User: The target is a type II toxin-antitoxin system HicB family antitoxin from Bacillota.

Target sequence: MKKAYKVALIPSEGGYVVYVPAFDGWTQGEDIADALYMATDYIELMGVTKEDQGEIIPEDVPYKAKDGEIESYVCVDFAAYRKKLSNLKVKKTLTIKSWLNDAAEREGINFSRTLEEALIKELKLESPANL

Starting minibinder: MSIIYSIVQLLAELQEDMKDPKLYKMLKQQEAILMRNAENGRISDGTLRRMAFRLRRIIRFAKKKIKKERKKQ

Backbone model:
């Protein structure tokens, strides 16, 4: 579910400081586009962190920009962000027997995908399709 | 954990040069969130890496601002 949050962009040397009233939080950006991107990312990260800790995600709150500030809204999607975080990849250094490596390379096997599928099966995170 | 220690070290180096209360508050907020979540063990490694990324962006922004202020003196 998408939500909108009010933000204030404050010009600063090197770009913008961003205030997020609902979270009483701060972030920054190099230009307006970057500042809005970083604000969306800040809010999404804070929201999923609060959920993980059993806390309630704040609703948006009113805010009046001071002179020289730019008012804006950012659109967030906490569920989409959580999915993005869960799909981040980790590098692992492994060893396997050389004959197995050679055979797999000849067949064009995707080592990473094969390892992930095997781990999913070992962890029982999938429903059997043909049972 | 080494990513967390690296960031804490960078924060310590910056605190003595920080005169801007907004940047200081921004850094301390991110540090507190990172330490709380690392201590609780409730947050994924991917999420911790994203928090570290965000903190590095704040530190880079703060260093750039401090550098420009020194050149204008």
């Amino acid at each position: 579910m998408k939500k909108a949050y009010k933000v204030a962009l404050i010009p600063s040397e090197g770009g913008y400081v961003v205030y997020v009233p609902a979270f009483d939080g701060w972030t920054q950006g190099e230009d307006i586009a970057d500042a809005l991107y970083m604000a969306t990312d800040y809010i999404e990260l804070m929201g999923v962190t609060k959920e993980d800790q059993g806390e309630i995600i704040p609703e948006d709150v009113p805010y009046k920009a001071k002179d020289g500030e730019i008012e804006s809204y950012v659109c967030v999607d906490f569920a989409a962000y959580r999915k993005k975080l869960s799909n981040l990849k980790v590098k692992k250094t492994l060893t396997i027997k050389s004959w197995l490596n050679d055979a797999a390379e000849r067949e064009g096997i995707n080592f990473s995908r094969t390892l992930e599928e095997a781990l999913i099966k070992e962890l029982k995170l999938e429903s059997p399709a043909n049972l | 954990m080494s990513i967390i220690y690296s960031i804490v070290q960078l924060l310590a180096e910056l605190q003595e040069d920080m005169k801007d209360p907004k940047l200081y508050k921004m850094l301390k907020q991110q540090e507190a969130i990172l330490m709380r979540n690392a201590e609780n063990g409730r947050i994924s490694d991917g999420t911790l890496r994203r928090m570290a990324f965000r903190l590095r962006r704040i530190i880079r922004f703060a260093k750039k601002k401090i550098k420009k202020e020194r050149k204008k003196q």

All structures and binding outcomes here are computational estimates, and none has been measured.

After R36K, F61L and E69D, is the binder predicted to attach better?

Advisor: No, it is predicted to attach less well. In the starting design, binder Arg36 on helix 2 bonds to target Gln53 and Glu55. On helix 3, Phe61 rests against target Gly15, Val17 and Gln28, and Glu69 grazes Glu13. The mutant has no reliable placement, so the loss cannot be traced to one edit. The starting design remains the current lead.

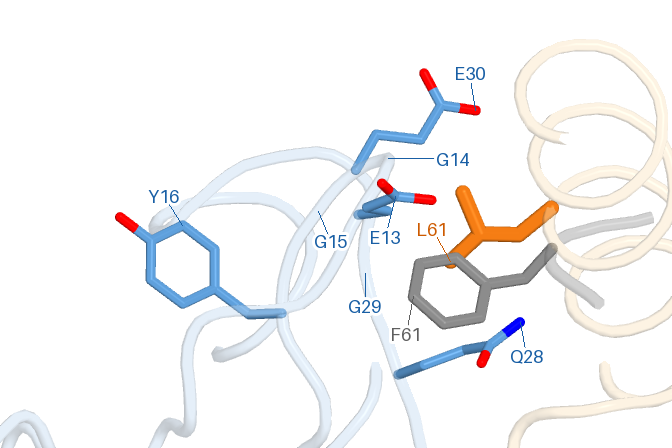
F61L near target Gly15 and Gln28, with the old side chain gray, the new one orange and target residues blue. Throughout, dashed lines are the polar contacts of just the one model drawn; the text goes by what most predictions agree on, which may be fewer bonds.

User: Do Q29N and K65H make this a better binder?

Advisor: Yes, the predictions say they do. Shortening binder Gln29 to Asn gives up a hydrogen bond to the backbone of target Asp24, while His65 leans on target Glu13 where Lys65 bonded to Ser12. Binder Leu23 also gains contact with target Val17. Neither edit can be credited alone, and both enter the current lead.

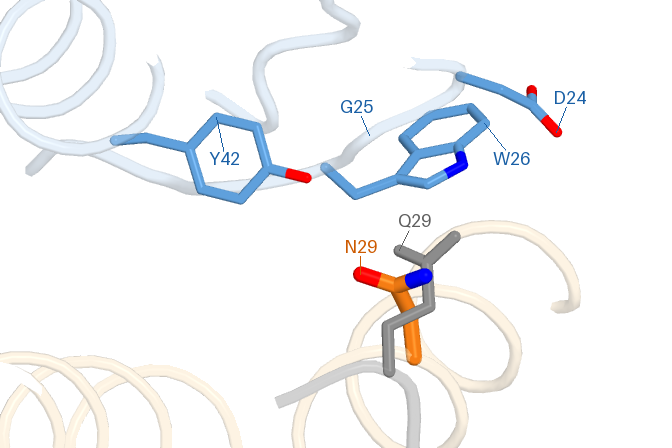
Q29N beside target Asp24, Trp26 and Tyr42.

User: Does R57T reduce how well the binder holds on?

Advisor: Yes, the predicted hold is greatly reduced. Binder Arg57, on helix 3, forms a salt bridge with target Asp34 and lies along Met38. Threonine is short and uncharged, so it probably can do neither job, and the mutant finds no convincing pose. Arg57 stays.

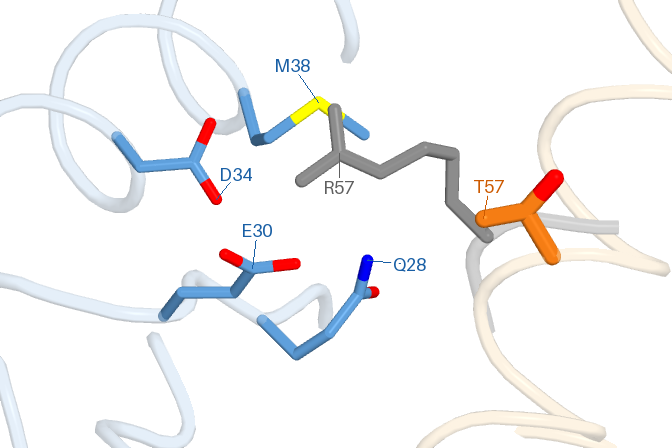
R57T laid onto the earlier pose, near target Asp34 and Met38.

User: Could K68Q weaken the interaction?

Advisor: Unlikely; it is expected to stay similar. Binder Lys68, late in helix 3, rests against target Glu13, which glutamine only brushes. Binder His65 also leaves Glu13, while Asn29 gains target Trp26. The charge at position 68 appears to matter little, and the current lead is unchanged.

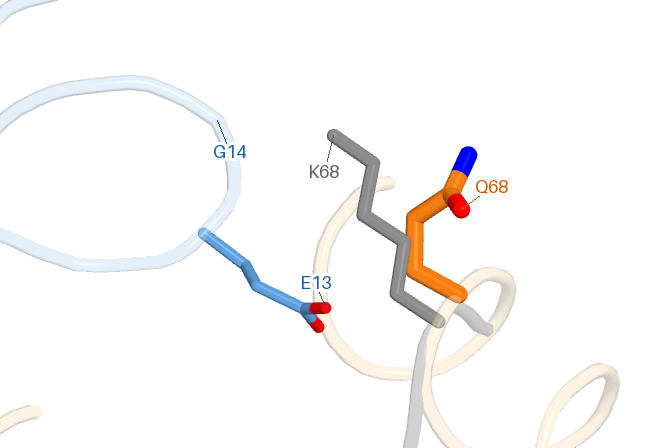
K68Q beside target Glu13 and Gly14.

User: Would F61W tighten or loosen the grip?

Advisor: Loosen it, by prediction. In the current lead, binder Phe61 covers target Gly14 through Val17, plus Gln28. Tryptophan reaches Ser12 and bonds to the Gly14 backbone, but leaves Gly15 and Tyr16. Binder Lys22, Leu23 and His65 lose contacts too, suggesting that the larger ring disturbs the surrounding fit. Phe61 stays.

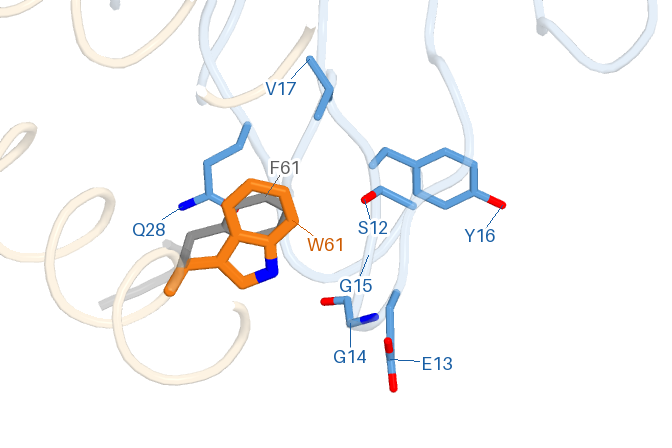
F61W among target Ser12, Gly14, Val17 and Gln28.

User: With K22E, I33V and E69Q, does the binder attach better?

Advisor: No, its predicted attachment is far poorer. On helix 2, binder Lys22 touches target Ile10 and Trp26, and Ile33 touches Met46; Glu69 only skims target Glu13. With a charge reversed, another removed and a hydrophobic side chain trimmed, the mutant cannot be placed reliably. The responsible edit is unclear, and none is kept.

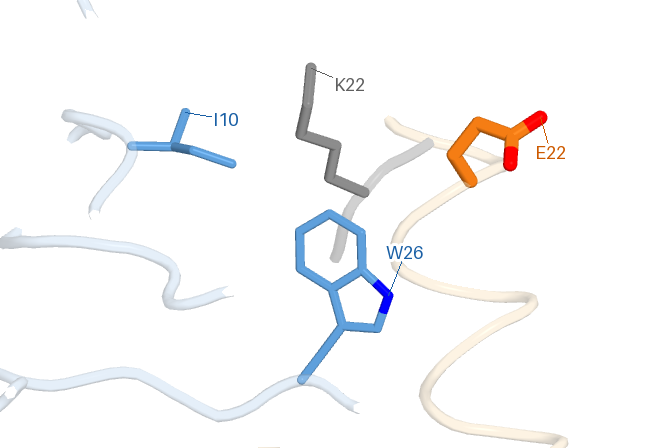
K22E near target Ile10 and Trp26.

User: Does R57A make it a better binder?

Advisor: No, a far worse one in the predictions, with no dependable pose. Alanine can neither pair with target Asp34 nor cover Met38 as binder Arg57 does. Together with the threonine result, this points to a need for arginine's reach and charge. The edit is dropped.

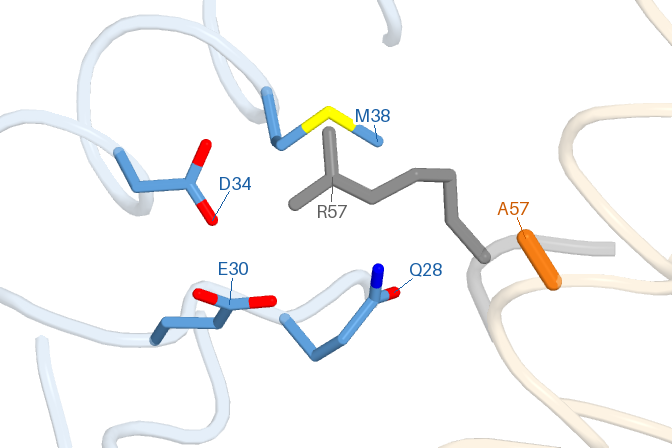
R57A laid onto the earlier pose, near target Asp34 and Met38.

User: Do Q30N, I33E and R50H reduce the hold?

Advisor: No, the modelled hold becomes firmer. Binder Asn30 keeps the glutamine's hydrogen bond to the backbone of target Trp26. Glu33 trades isoleucine's contact with target Met46 for a hydrogen bond and packing with Tyr42. His50, on helix 3, gives up arginine's bonds to target Tyr37 and Asp41, but also ends a close approach to positively charged Lys84. The new bond or the eased repulsion may help, though neither is isolated. All three edits join the current lead.

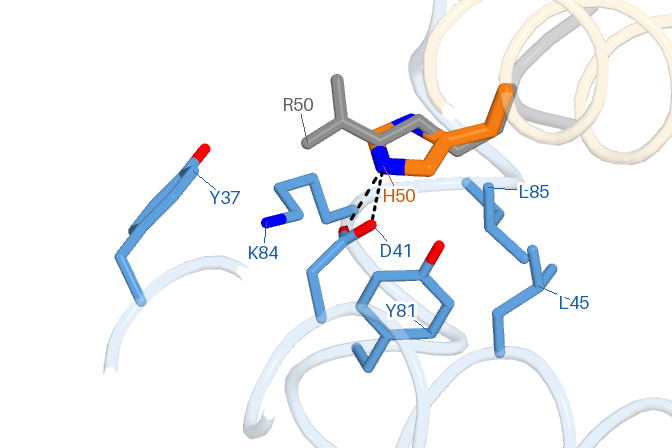
R50H among target Tyr37, Asp41, Lys84 and Leu85.

User: Could R49I weaken the interaction?

Advisor: Unlikely; the computed binding is about the same. Binder Arg49, on helix 3, has no steady partner in the current lead. Isoleucine meets target Leu125, and binder Arg54 regains a hydrogen bond to target Thr27, but these contacts bring no evident benefit. Arg49 stays.

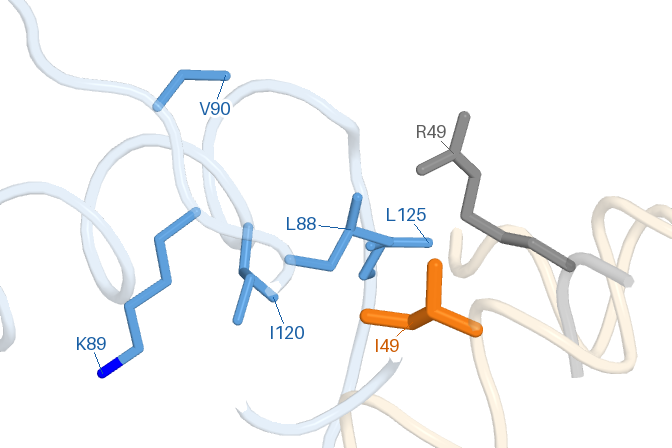
R49I near target Leu88, Val90 and Leu125.

User: Would M51K with R57N tighten or loosen the grip?

Advisor: They are predicted to loosen it greatly, leaving no trustworthy pose. Binder Met51 sits against target Leu45 and Thr49, a largely nonpolar spot likely to suit lysine poorly. Asn57 lacks the charge for the salt bridge to target Asp34. Losing Arg57 alone could account for the drop, so the effect of M51K is unknown. Neither is kept.

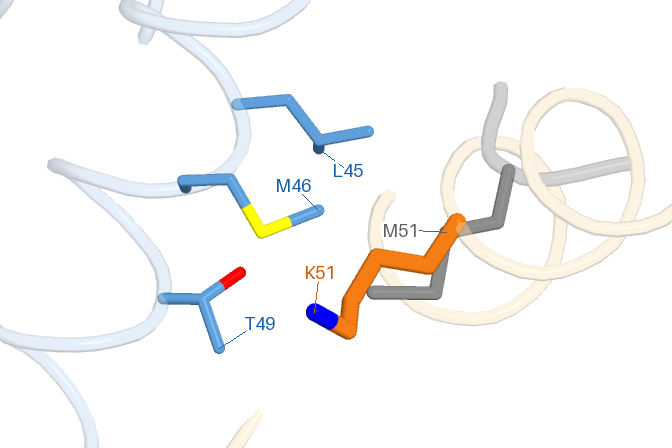
M51K beside target Leu45, Met46 and Thr49.

User: After F61T, does the binder attach better?

Advisor: No, it is expected to attach much less well. Binder Phe61 lies over target Gly14, Gly15 and Gln28, whereas threonine touches only Glu30. Binder Asn29 and Asn40 also lose their respective contacts with target Asp24 and Gln53. Glycines leave the backbone exposed, and a flat ring probably covers it better than a small branched side chain. Phe61 stays.

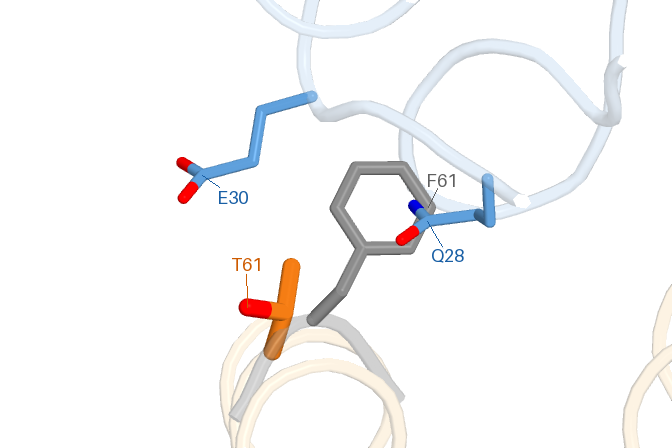
F61T near target Gln28 and Glu30, with the old binder laid onto the new pose.

User: Do K22I and E33Y make a better binder?

Advisor: No, a worse one, as modelled. Binder position 22 shifts from target Ile10 to Val17, which binder Leu23 stops touching. Tyr33 reaches target Met46 and bonds to Thr49, but abandons Glu33's hydrogen bond to Tyr42. Either exchange could be the cost, and the current lead stands.

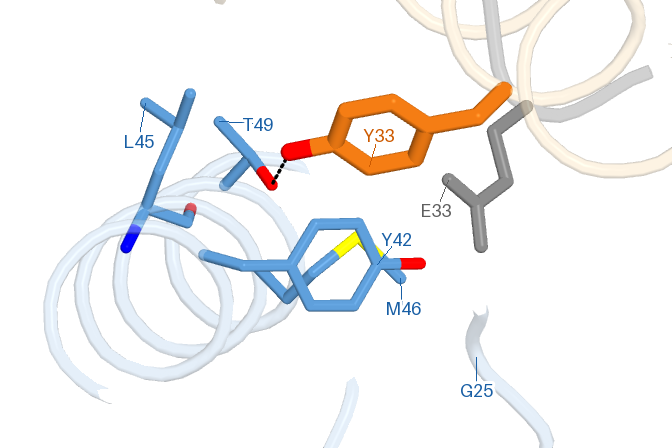
E33Y among target Tyr42, Met46 and Thr49.

User: Do G46R and K72R reduce the hold?

Advisor: No, the predicted hold is essentially unaffected. Binder Gly46, early in helix 3, has no steady contact, and arginine there merely grazes target Leu85, Leu88 and Val90. At the helix's far end, Arg72 preserves lysine's salt bridge with target Glu13, as suits a swap between positive residues. Neither edit is carried forward.

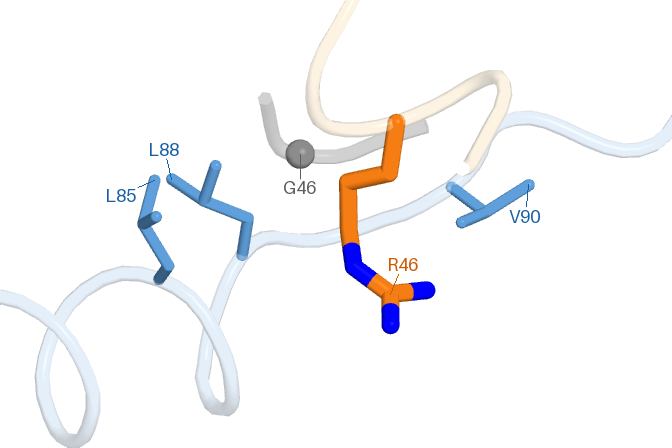
G46R near target Leu85, Leu88 and Val90.

User: Could L23W, E33T and F53L weaken the interaction?

Advisor: Yes, the predictions suggest they weaken it. Binder Trp23 keeps leucine's contact with target Val17 and adds Ser12 and Gln28, while binder Phe61 slips off target Gly15. Thr33 touches target Met46 but loses the bond to Tyr42. Binder position 53 has no steady partner either way. Crowding near Phe61 or the lost bond may be responsible, and all three edits are dropped.

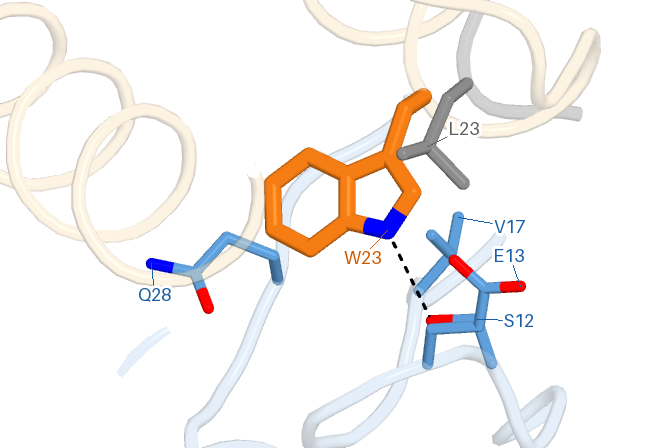
L23W beside target Ser12, Val17 and Gln28.

User: Would K25G, I43L and F61E tighten or loosen the grip?

Advisor: Loosen it sharply, by prediction, with no credible pose left. Binder Lys25 rests on target Trp26, and glycine removes that side chain and may destabilize helix 2. Ile43, in the binder's loop, touches target Thr49. Glu61 replaces the ring over target Gly14 and Gly15 with a charge. The loss fits the other results at position 61, but the edits are not separated, and none is kept.

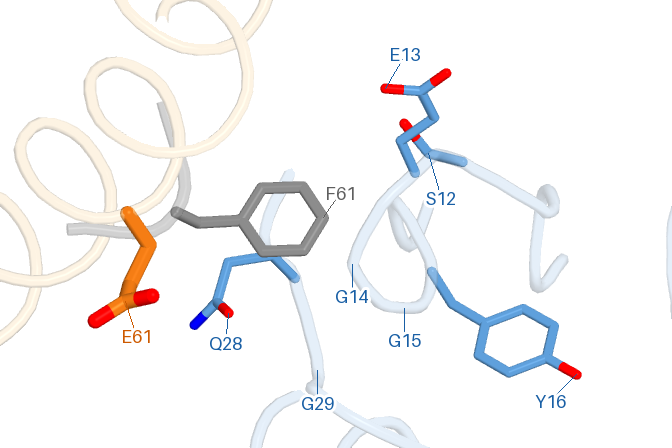
F61E laid onto the earlier pose, near target Gly14, Gly15 and Gln28.

User: After N30M, does the binder attach better?

Advisor: No, the computed attachment is much weaker. Binder Asn30, on helix 2, hydrogen-bonds to the backbone of target Trp26, as glutamine did before it. Methionine has no amide and finds no steady contact. Nearby, binder Asn29 loses its bond to target Asp24, and Glu33 no longer lies against Tyr42. The amide seems to anchor this stretch, so Asn30 stays.

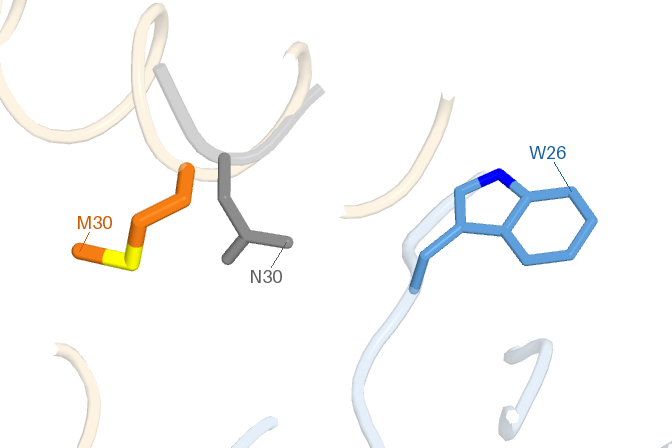
N30M beside target Trp26.

User: Does K22D make this a better binder?

Advisor: Yes, it is predicted to. Binder Asp22 touches target Ile10 just as lysine does, so the local contact does not explain the gain. Elsewhere, binder Glu33 picks up target Met46, His50 picks up Tyr81 and Phe61 picks up Ser12, perhaps through a small shift in seating. K22D enters the current lead.

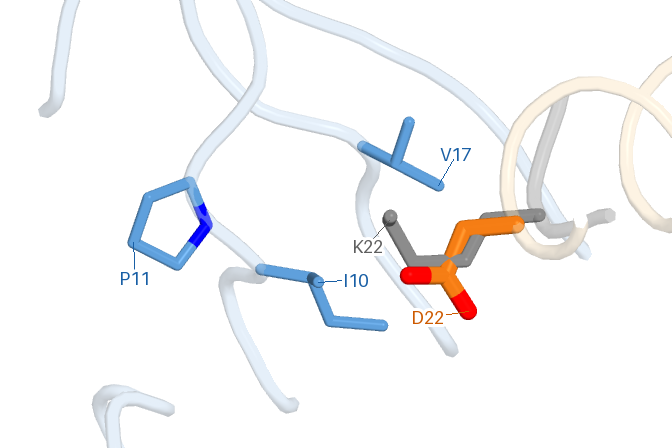
K22D near target Ile10, Pro11 and Val17.

User: Does N37M reduce the hold?

Advisor: No, the expected hold becomes firmer. Binder Asn37, late in helix 2, only brushes target Met46, Thr49 and Gln53. Methionine settles against Met46 and Thr49, and its backbone bonds to Gln53. Binder Asn40 switches from target Gln53 to a hydrogen bond with Glu55, while Phe61 loses Ser12 and Tyr16. A flexible, nonpolar side chain probably fills this patch better, and N37M is kept.

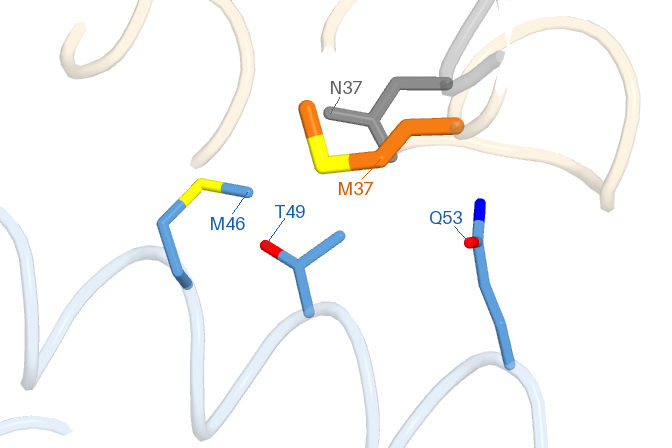
N37M against target Met46, Thr49 and Gln53.

User: Which design is best overall?

Advisor: The current lead, carrying K22D, Q29N, Q30N, I33E, N37M, R50H and K65H. It is predicted to bind far better than the starting design, with a confidently modelled interface.

Final sequence: MSIIYSIVQLLAELQEDMKDPDLYKMLKNNEAELMRMAENGRISDGTLRHMAFRLRRIIRFAKKHIKKERKKQ

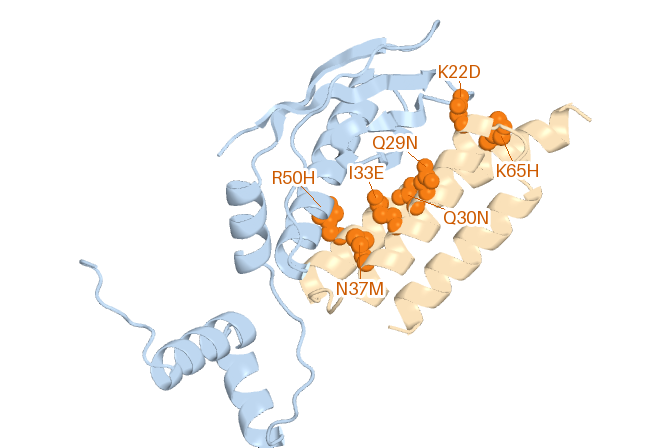
The final complex, with the target pale blue, the binder pale orange and side chains that differ from the start as orange spheres.

User: What does this target want from a binder?

Advisor: The predictions most clearly favor three binder side chains: arginine at 57 to pair with target Asp34 and cover Met38, phenylalanine at 61 over target Gly14, Gly15 and Gln28, and an amide at 30 to bond to the backbone of target Trp26. They also favor methionine at 37 against target Met46 and Thr49, and aspartate at 22 for less clear reasons.

Binder Glu33 at target Tyr42, His50 near target Asp41 and Tyr81, Asn29 and His65 are supported only in combination. Binder Met26 against target Trp26 through Gln28, Met51 against Leu45 and Arg54 against Tyr42 persist from the start, though none is tested alone. Binder positions 46, 49, 68 and 72 tolerate the edits tried without gaining from them.

The predictions argue against short, uncharged residues at 57, a bulkier ring or no ring at 61, and a nonpolar replacement for the amide at 30, even when such edits bring new contacts.